The target was a bacterial YdhG-like domain-containing protein, possibly represented by a single domain. The binder was a 63-residue minibinder. All structures and outcomes described here were computed, and none was measured experimentally.

Target sequence: MDEHVNAYIEKQQSPQREICYELRRIILEALPGVQEEMKWGVPSYDHGNYYIVALKTHVNIGFALKGLSKAERLLLKGKGKTMRHLEVFSLEKIEEKRVVKLILLVHERTQVSSTQNKQ

Starting binder sequence: MPSPRVKRLVELVRERLKALGVEVPESEFKQMAYIILPDDSGLENATEKDVDKAVEALKFIYG

The target site comprised strand residues, including Tyr51, Val53 and Met83, and loops bearing Trp40, Gly41, Leu55, Lys56 and Lys79 to Thr82. The binder met it with its second and third helices and its C-terminus. Each step mutated the working design, the best obtained up to that point, and was compared with it.

## Step 1: Gly63 to Ile

The binder's terminal Gly63, whose backbone hydrogen-bonded to the backbone of target Lys81 and Thr82 and made a further bond to Thr82, was changed to Ile. The variant was predicted to bind far less strongly. It could not be placed reliably, possibly because a branched side chain hindered this close backbone approach.

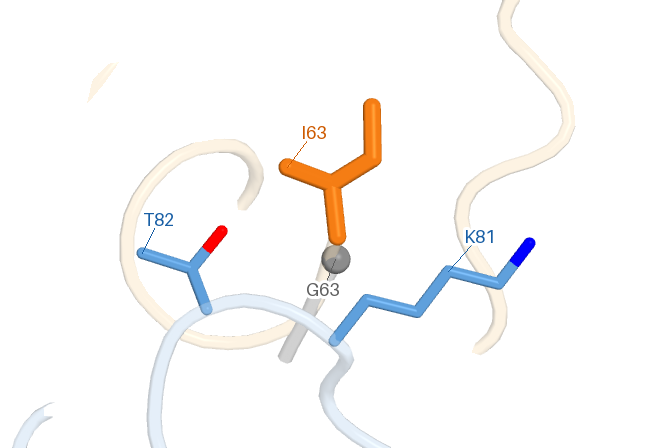
Gly63 to Ile near target Lys81 and Thr82, with the old side chain in gray, the new in orange and target residues in blue. Each close-up shows one of several predicted models, with close polar atoms joined by dashes; the text follows the consensus of the predictions, so the two can differ.

## Step 2: Gly63 to Asp

The same hydrogen-bonding glycine was changed to Asp. This greatly destabilized the modelled complex. Asp63 kept the backbone pairing with target Lys81 and Thr82 but lost the further bond to Thr82, suggesting that even a short side chain disturbed the terminal geometry.

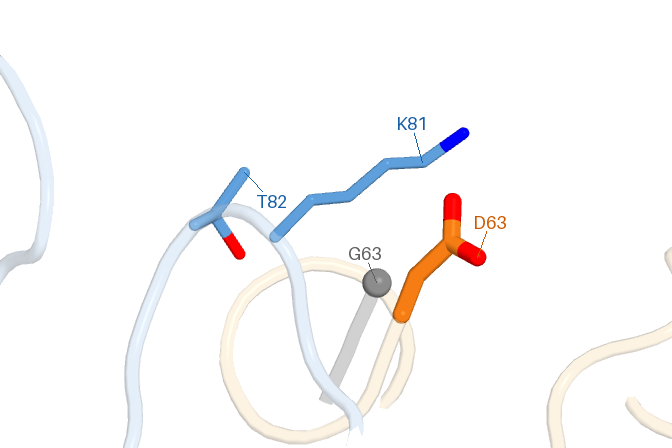
Gly63 to Asp near target Lys81 and Thr82.

## Step 3: Met32 to Leu

Binder Met32, which rested against target Val53 from the second helix, became Leu. The mutation was classed as strongly reducing predicted affinity. No dependable pose emerged. Although also hydrophobic, leucine is shorter and branched, and may have fitted less well than flexible methionine.

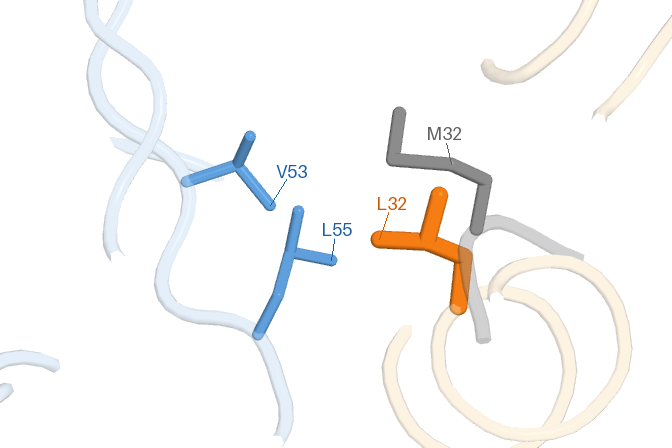
Met32 to Leu near target Val53 and Leu55.

## Step 4: Glu28 to Ile

Binder Glu28, in the second helix, lay against target Leu55 and near the like-charged Glu87. It was changed to Ile. The outcome was a large predicted loss of binding, with no well-defined placement. Any relief of repulsion was perhaps outweighed by putting a branched, nonpolar group in partly polar surroundings.

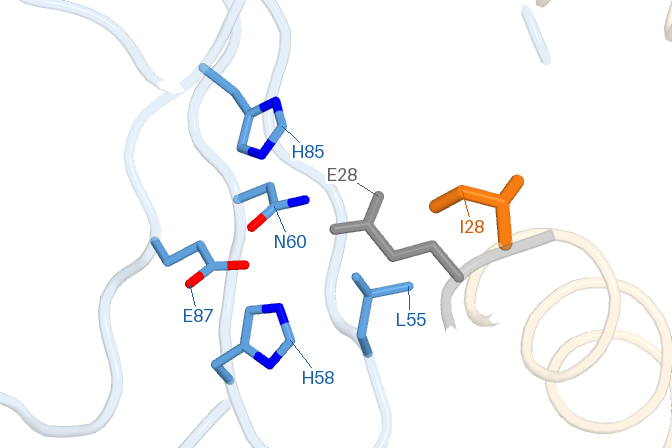
Glu28 to Ile, overlaid on the earlier pose, near target Leu55, Asn60 and Glu87.

## Step 5: Gly63 to Glu

Binder Gly63, paired with the backbone of target Lys81 and Thr82, was changed to Glu. This variant was expected to bind much more weakly, and its pose was uncertain. Three different side chains had fared poorly here, suggesting a need for glycine's small size or backbone freedom.

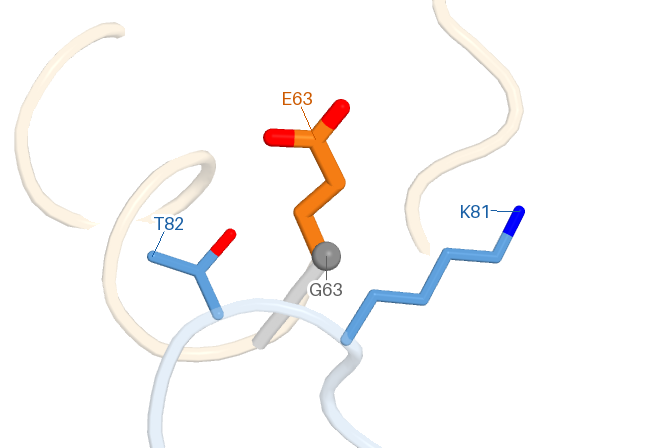
Gly63 to Glu near target Lys81 and Thr82.

## Step 6: Ile35 to Ala

Binder Ile35, which covered target Gly41 from the second helix, was shortened to Ala. The computed complex was greatly destabilized. The binder shifted, leaving Ala35 only grazing target Val53, Ala54 and Leu55. Binder Glu28 left target Leu55 and Glu87, and binder Gln31 lost its hydrogen bond to the backbone of target Lys56. New contacts from binder Pro25, Ile61 and Tyr62 to target Lys79, Met83 and Gly80, respectively, did not compensate. Isoleucine's bulk probably helped seat the helix.

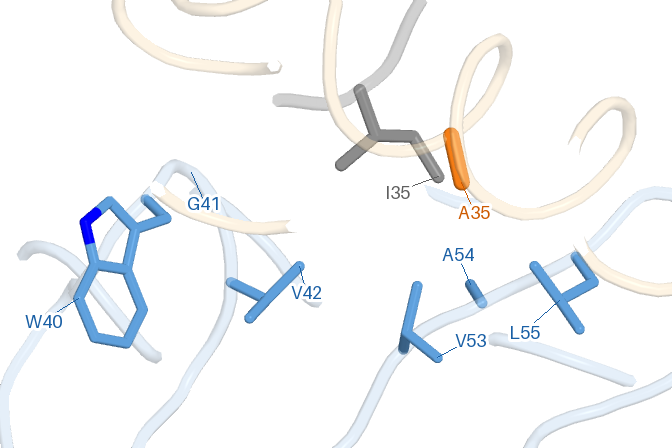
Ile35 to Ala near target Gly41, Val53, Ala54 and Leu55.

## Step 7: Ile35 to Val

The same isoleucine over target Gly41 was changed to Val. The mutation sharply lowered predicted affinity and gave no reliable pose. As with alanine, the side chain may have been too short to fill the space over the glycine.

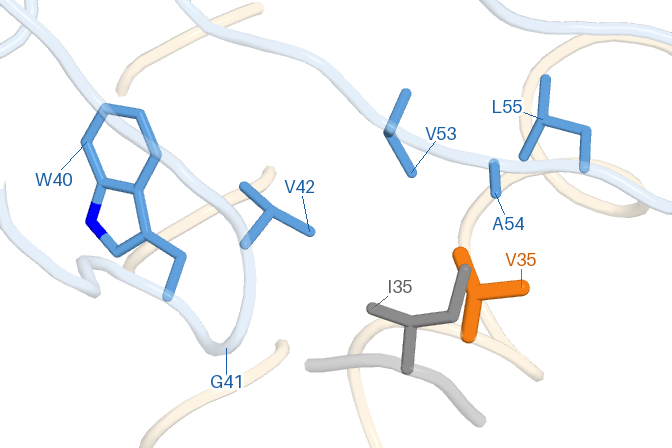
Ile35 to Val near target Trp40, Gly41 and Val42.

## Step 8: Tyr62 to Trp

Binder Tyr62, which ended the third helix and only brushed target Gly80, became Trp. The outcome was a large loss of modelled binding, with the placement unresolved. So slight an original contact did not explain this result.

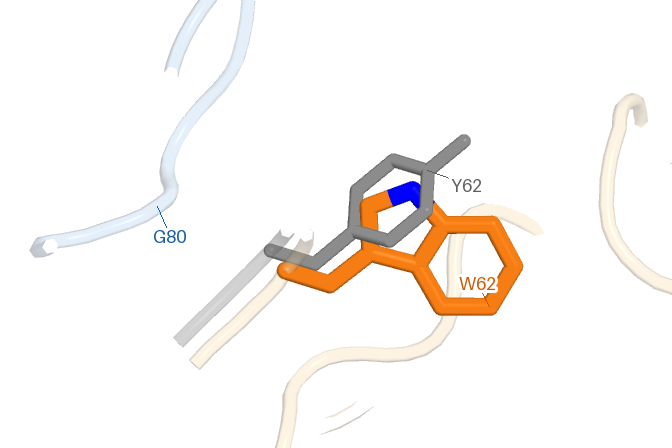
Tyr62 to Trp near target Gly80.

## Step 9: Glu23 to Phe and Tyr62 to Lys

Binder Glu23, a loop residue at the edge of target Lys79, became Phe, while Tyr62, in light contact with target Gly80, became Lys. The variant was predicted to bind far less strongly and had no trustworthy pose. Replacing an acid and adding a base near a lysine-bearing loop may have been unfavorable, but the two effects could not be separated.

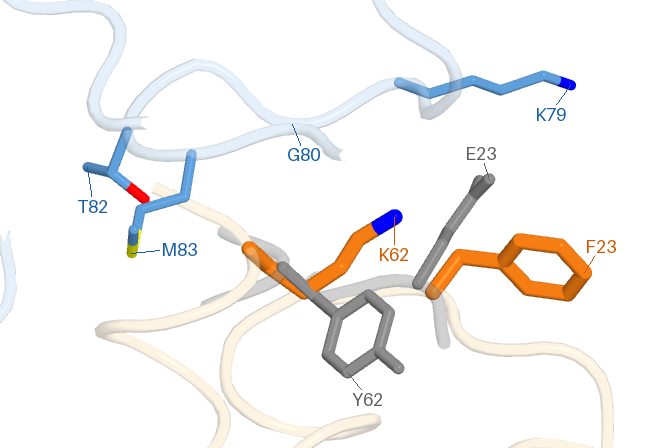
Glu23 to Phe and Tyr62 to Lys, overlaid on the earlier pose, near target Lys79 and Gly80.

## Step 10: Phe60 to Ile

Binder Phe60, in the third helix, lay against target Trp40 and Met83 and hydrogen-bonded through its backbone to Thr82. It was changed to Ile. This stabilized the predicted complex, and the variant became the working design. Ile60 lost the hydrogen bond but made close contact with all three residues. An aliphatic chain may have suited this space better than a rigid ring.

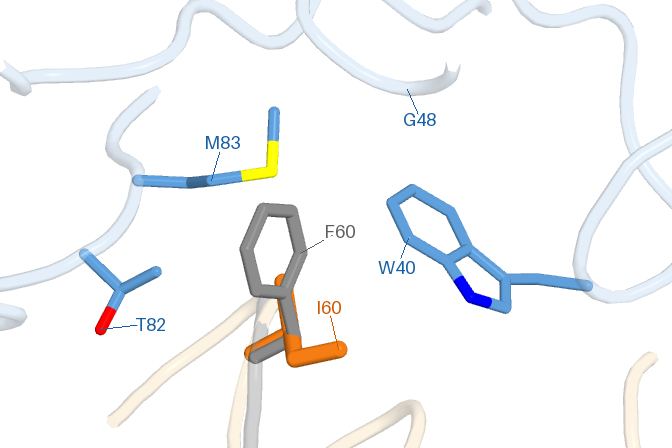
Phe60 to Ile near target Trp40, Thr82 and Met83.

## Step 11: Gln31 to Trp and Met32 to Gln

Binder Gln31, in the second helix, touched target Leu55 and Lys56 and hydrogen-bonded to the latter's backbone. It became Trp, while Met32, against target Val53, became Gln. The pair was classed as strongly reducing predicted affinity, and no pose was dependable. Either disrupting the hydrogen bond or placing a polar group against valine could have contributed.

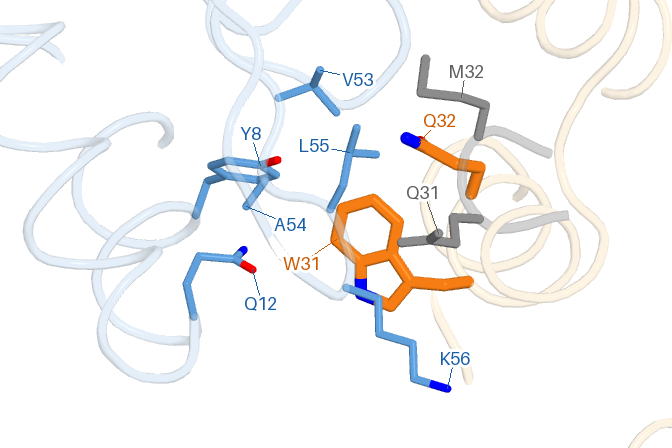
Gln31 to Trp and Met32 to Gln near target Val53, Leu55 and Lys56.

## Step 12: Gln31 to Trp and Ile36 to Leu

Binder Gln31, beside target Leu55 and Lys56, again became Trp, and Ile36, which leaned on target Trp40 from the same helix, became Leu. The outcome was a large predicted loss of binding, without a settled pose. The shared tryptophan was a plausible cause, although altered branching against Trp40 could also have mattered.

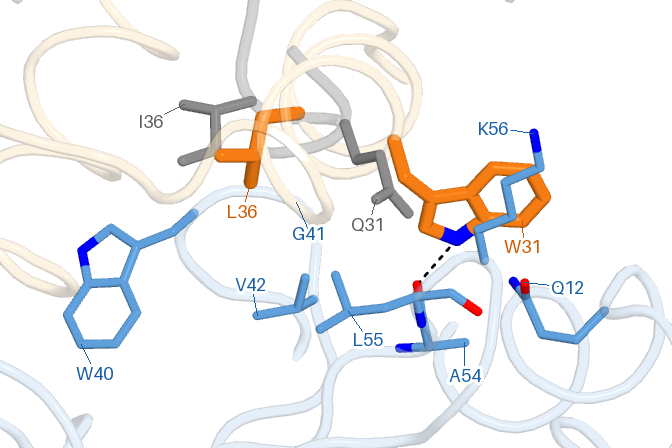
Gln31 to Trp and Ile36 to Leu near target Trp40, Leu55 and Lys56.

## Step 13: Asp39 to Ala and Ile60 to Lys

Binder Asp39, in the second helix, had no persistent target contact and became Ala. Ile60, against target Trp40, Thr82 and Met83, became Lys. The variant was predicted to bind more strongly and became the working design. Ala39 lightly touched target Trp40 and Gly41, while Lys60 contacted Trp40 and Met83 and regained the backbone hydrogen bond to Thr82. Lysine's aliphatic stem may have substituted for isoleucine, and removing an acid near tryptophan may have helped, but neither mutation was tested alone.

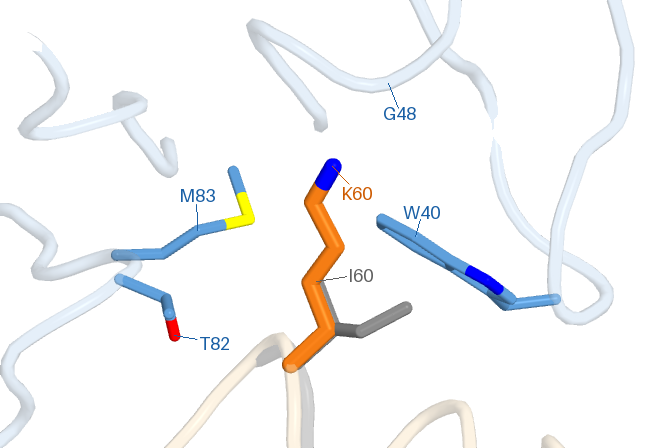
Ile60 to Lys near target Trp40, Thr82 and Met83.

## Step 14: Gln31 to Glu

Binder Gln31, now touching target Leu55 and still bonded to the backbone of Lys56, was changed to Glu. The stability of the modelled complex was essentially unchanged, and the mutation was not retained. Glu31 kept both interactions and also lay against Lys56, probably because it shares glutamine's shape and ability to accept hydrogen bonds.

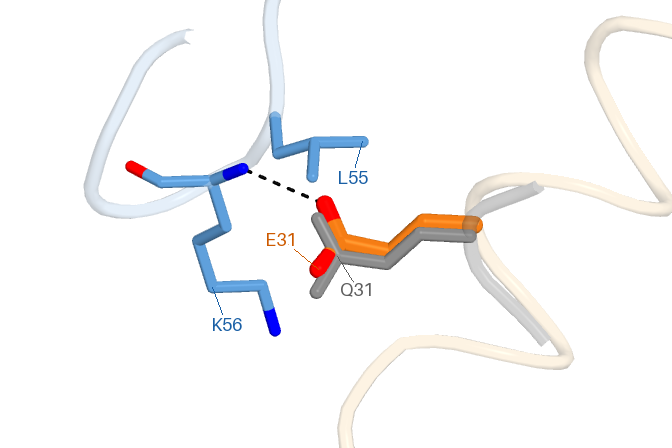
Gln31 to Glu near target Leu55 and Lys56.

## Step 15: Gln31 to Trp

The same glutamine, beside target Leu55 and bonded to Lys56, was changed to Trp alone. The mutation sharply reduced predicted affinity and left the pose uncertain. The bulky ring probably could not reproduce the hydrogen bond. It could by itself have accounted for steps 11 and 12, leaving the accompanying mutations unresolved.

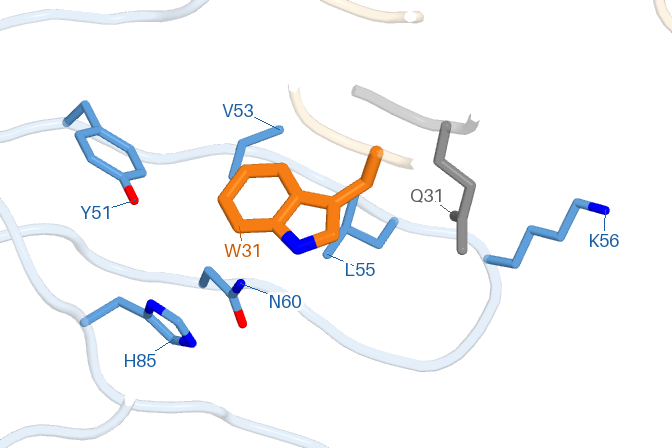
Gln31 to Trp near target Val53, Leu55 and Lys56.

## Step 16: Glu23 to Asp

Binder Glu23, in marginal contact with target Lys79, was shortened to Asp. The outcome was no real change in predicted binding, and the mutation was not retained. Asp23 formed a salt bridge with Lys79, and binder Gln31 gained contact with target Lys56. A salt bridge at the interface edge may have contributed little because water competes for both charges.

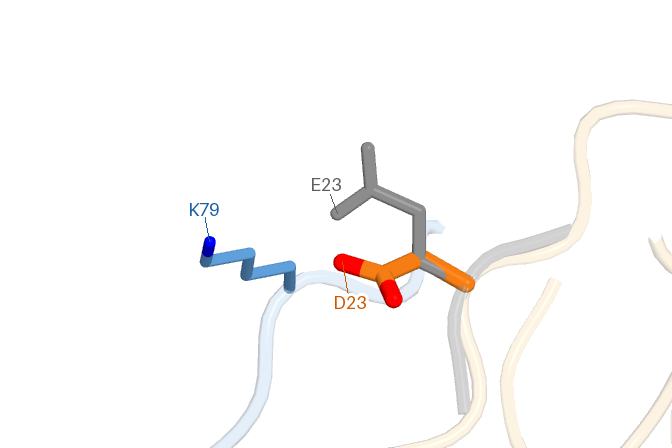
Glu23 to Asp near target Lys79.

## Final design and target preferences

The best design came from step 13 and differed from the start by Asp39 to Ala and Phe60 to Lys. It was predicted to bind far better than the starting binder, with a confidently modelled interface.

Final binder sequence: MPSPRVKRLVELVRERLKALGVEVPESEFKQMAYIILPADSGLENATEKDVDKAVEALKKIYG

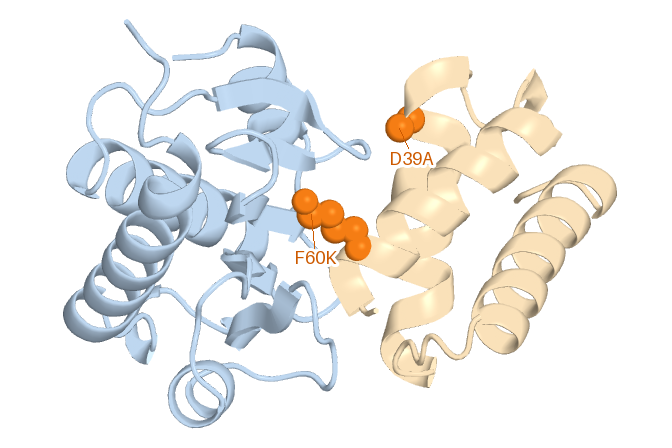
The final complex, with the target in pale blue, the binder in pale orange and side chains differing from the start as orange spheres.

The predictions favored nonpolar contact around target Trp40, supplied by binder Ile36, Ala57, Ile61 and the stem of Lys60, with Ile61 also reaching target Tyr51. At binder position 60, beside target Met83, isoleucine was preferred to phenylalanine, and lysine combined with Ala39 fared better still.

Along the second helix, the predictions favored Met32 against target Val53, the full bulk of Ile35, and Gln or Glu at position 31 to bond with the backbone of target Lys56. Binder Glu28 was worth keeping despite the nearby target Glu87: in the final model it contacted target Leu55 and hydrogen-bonded to target Asn60. At the C-terminus, Gly63 was favored for backbone pairing with target Lys81 and Thr82.

The predictions argued against side chains at binder position 63, smaller residues at 35, leucine at 32, isoleucine at 28 and tryptophan at 31 or 62.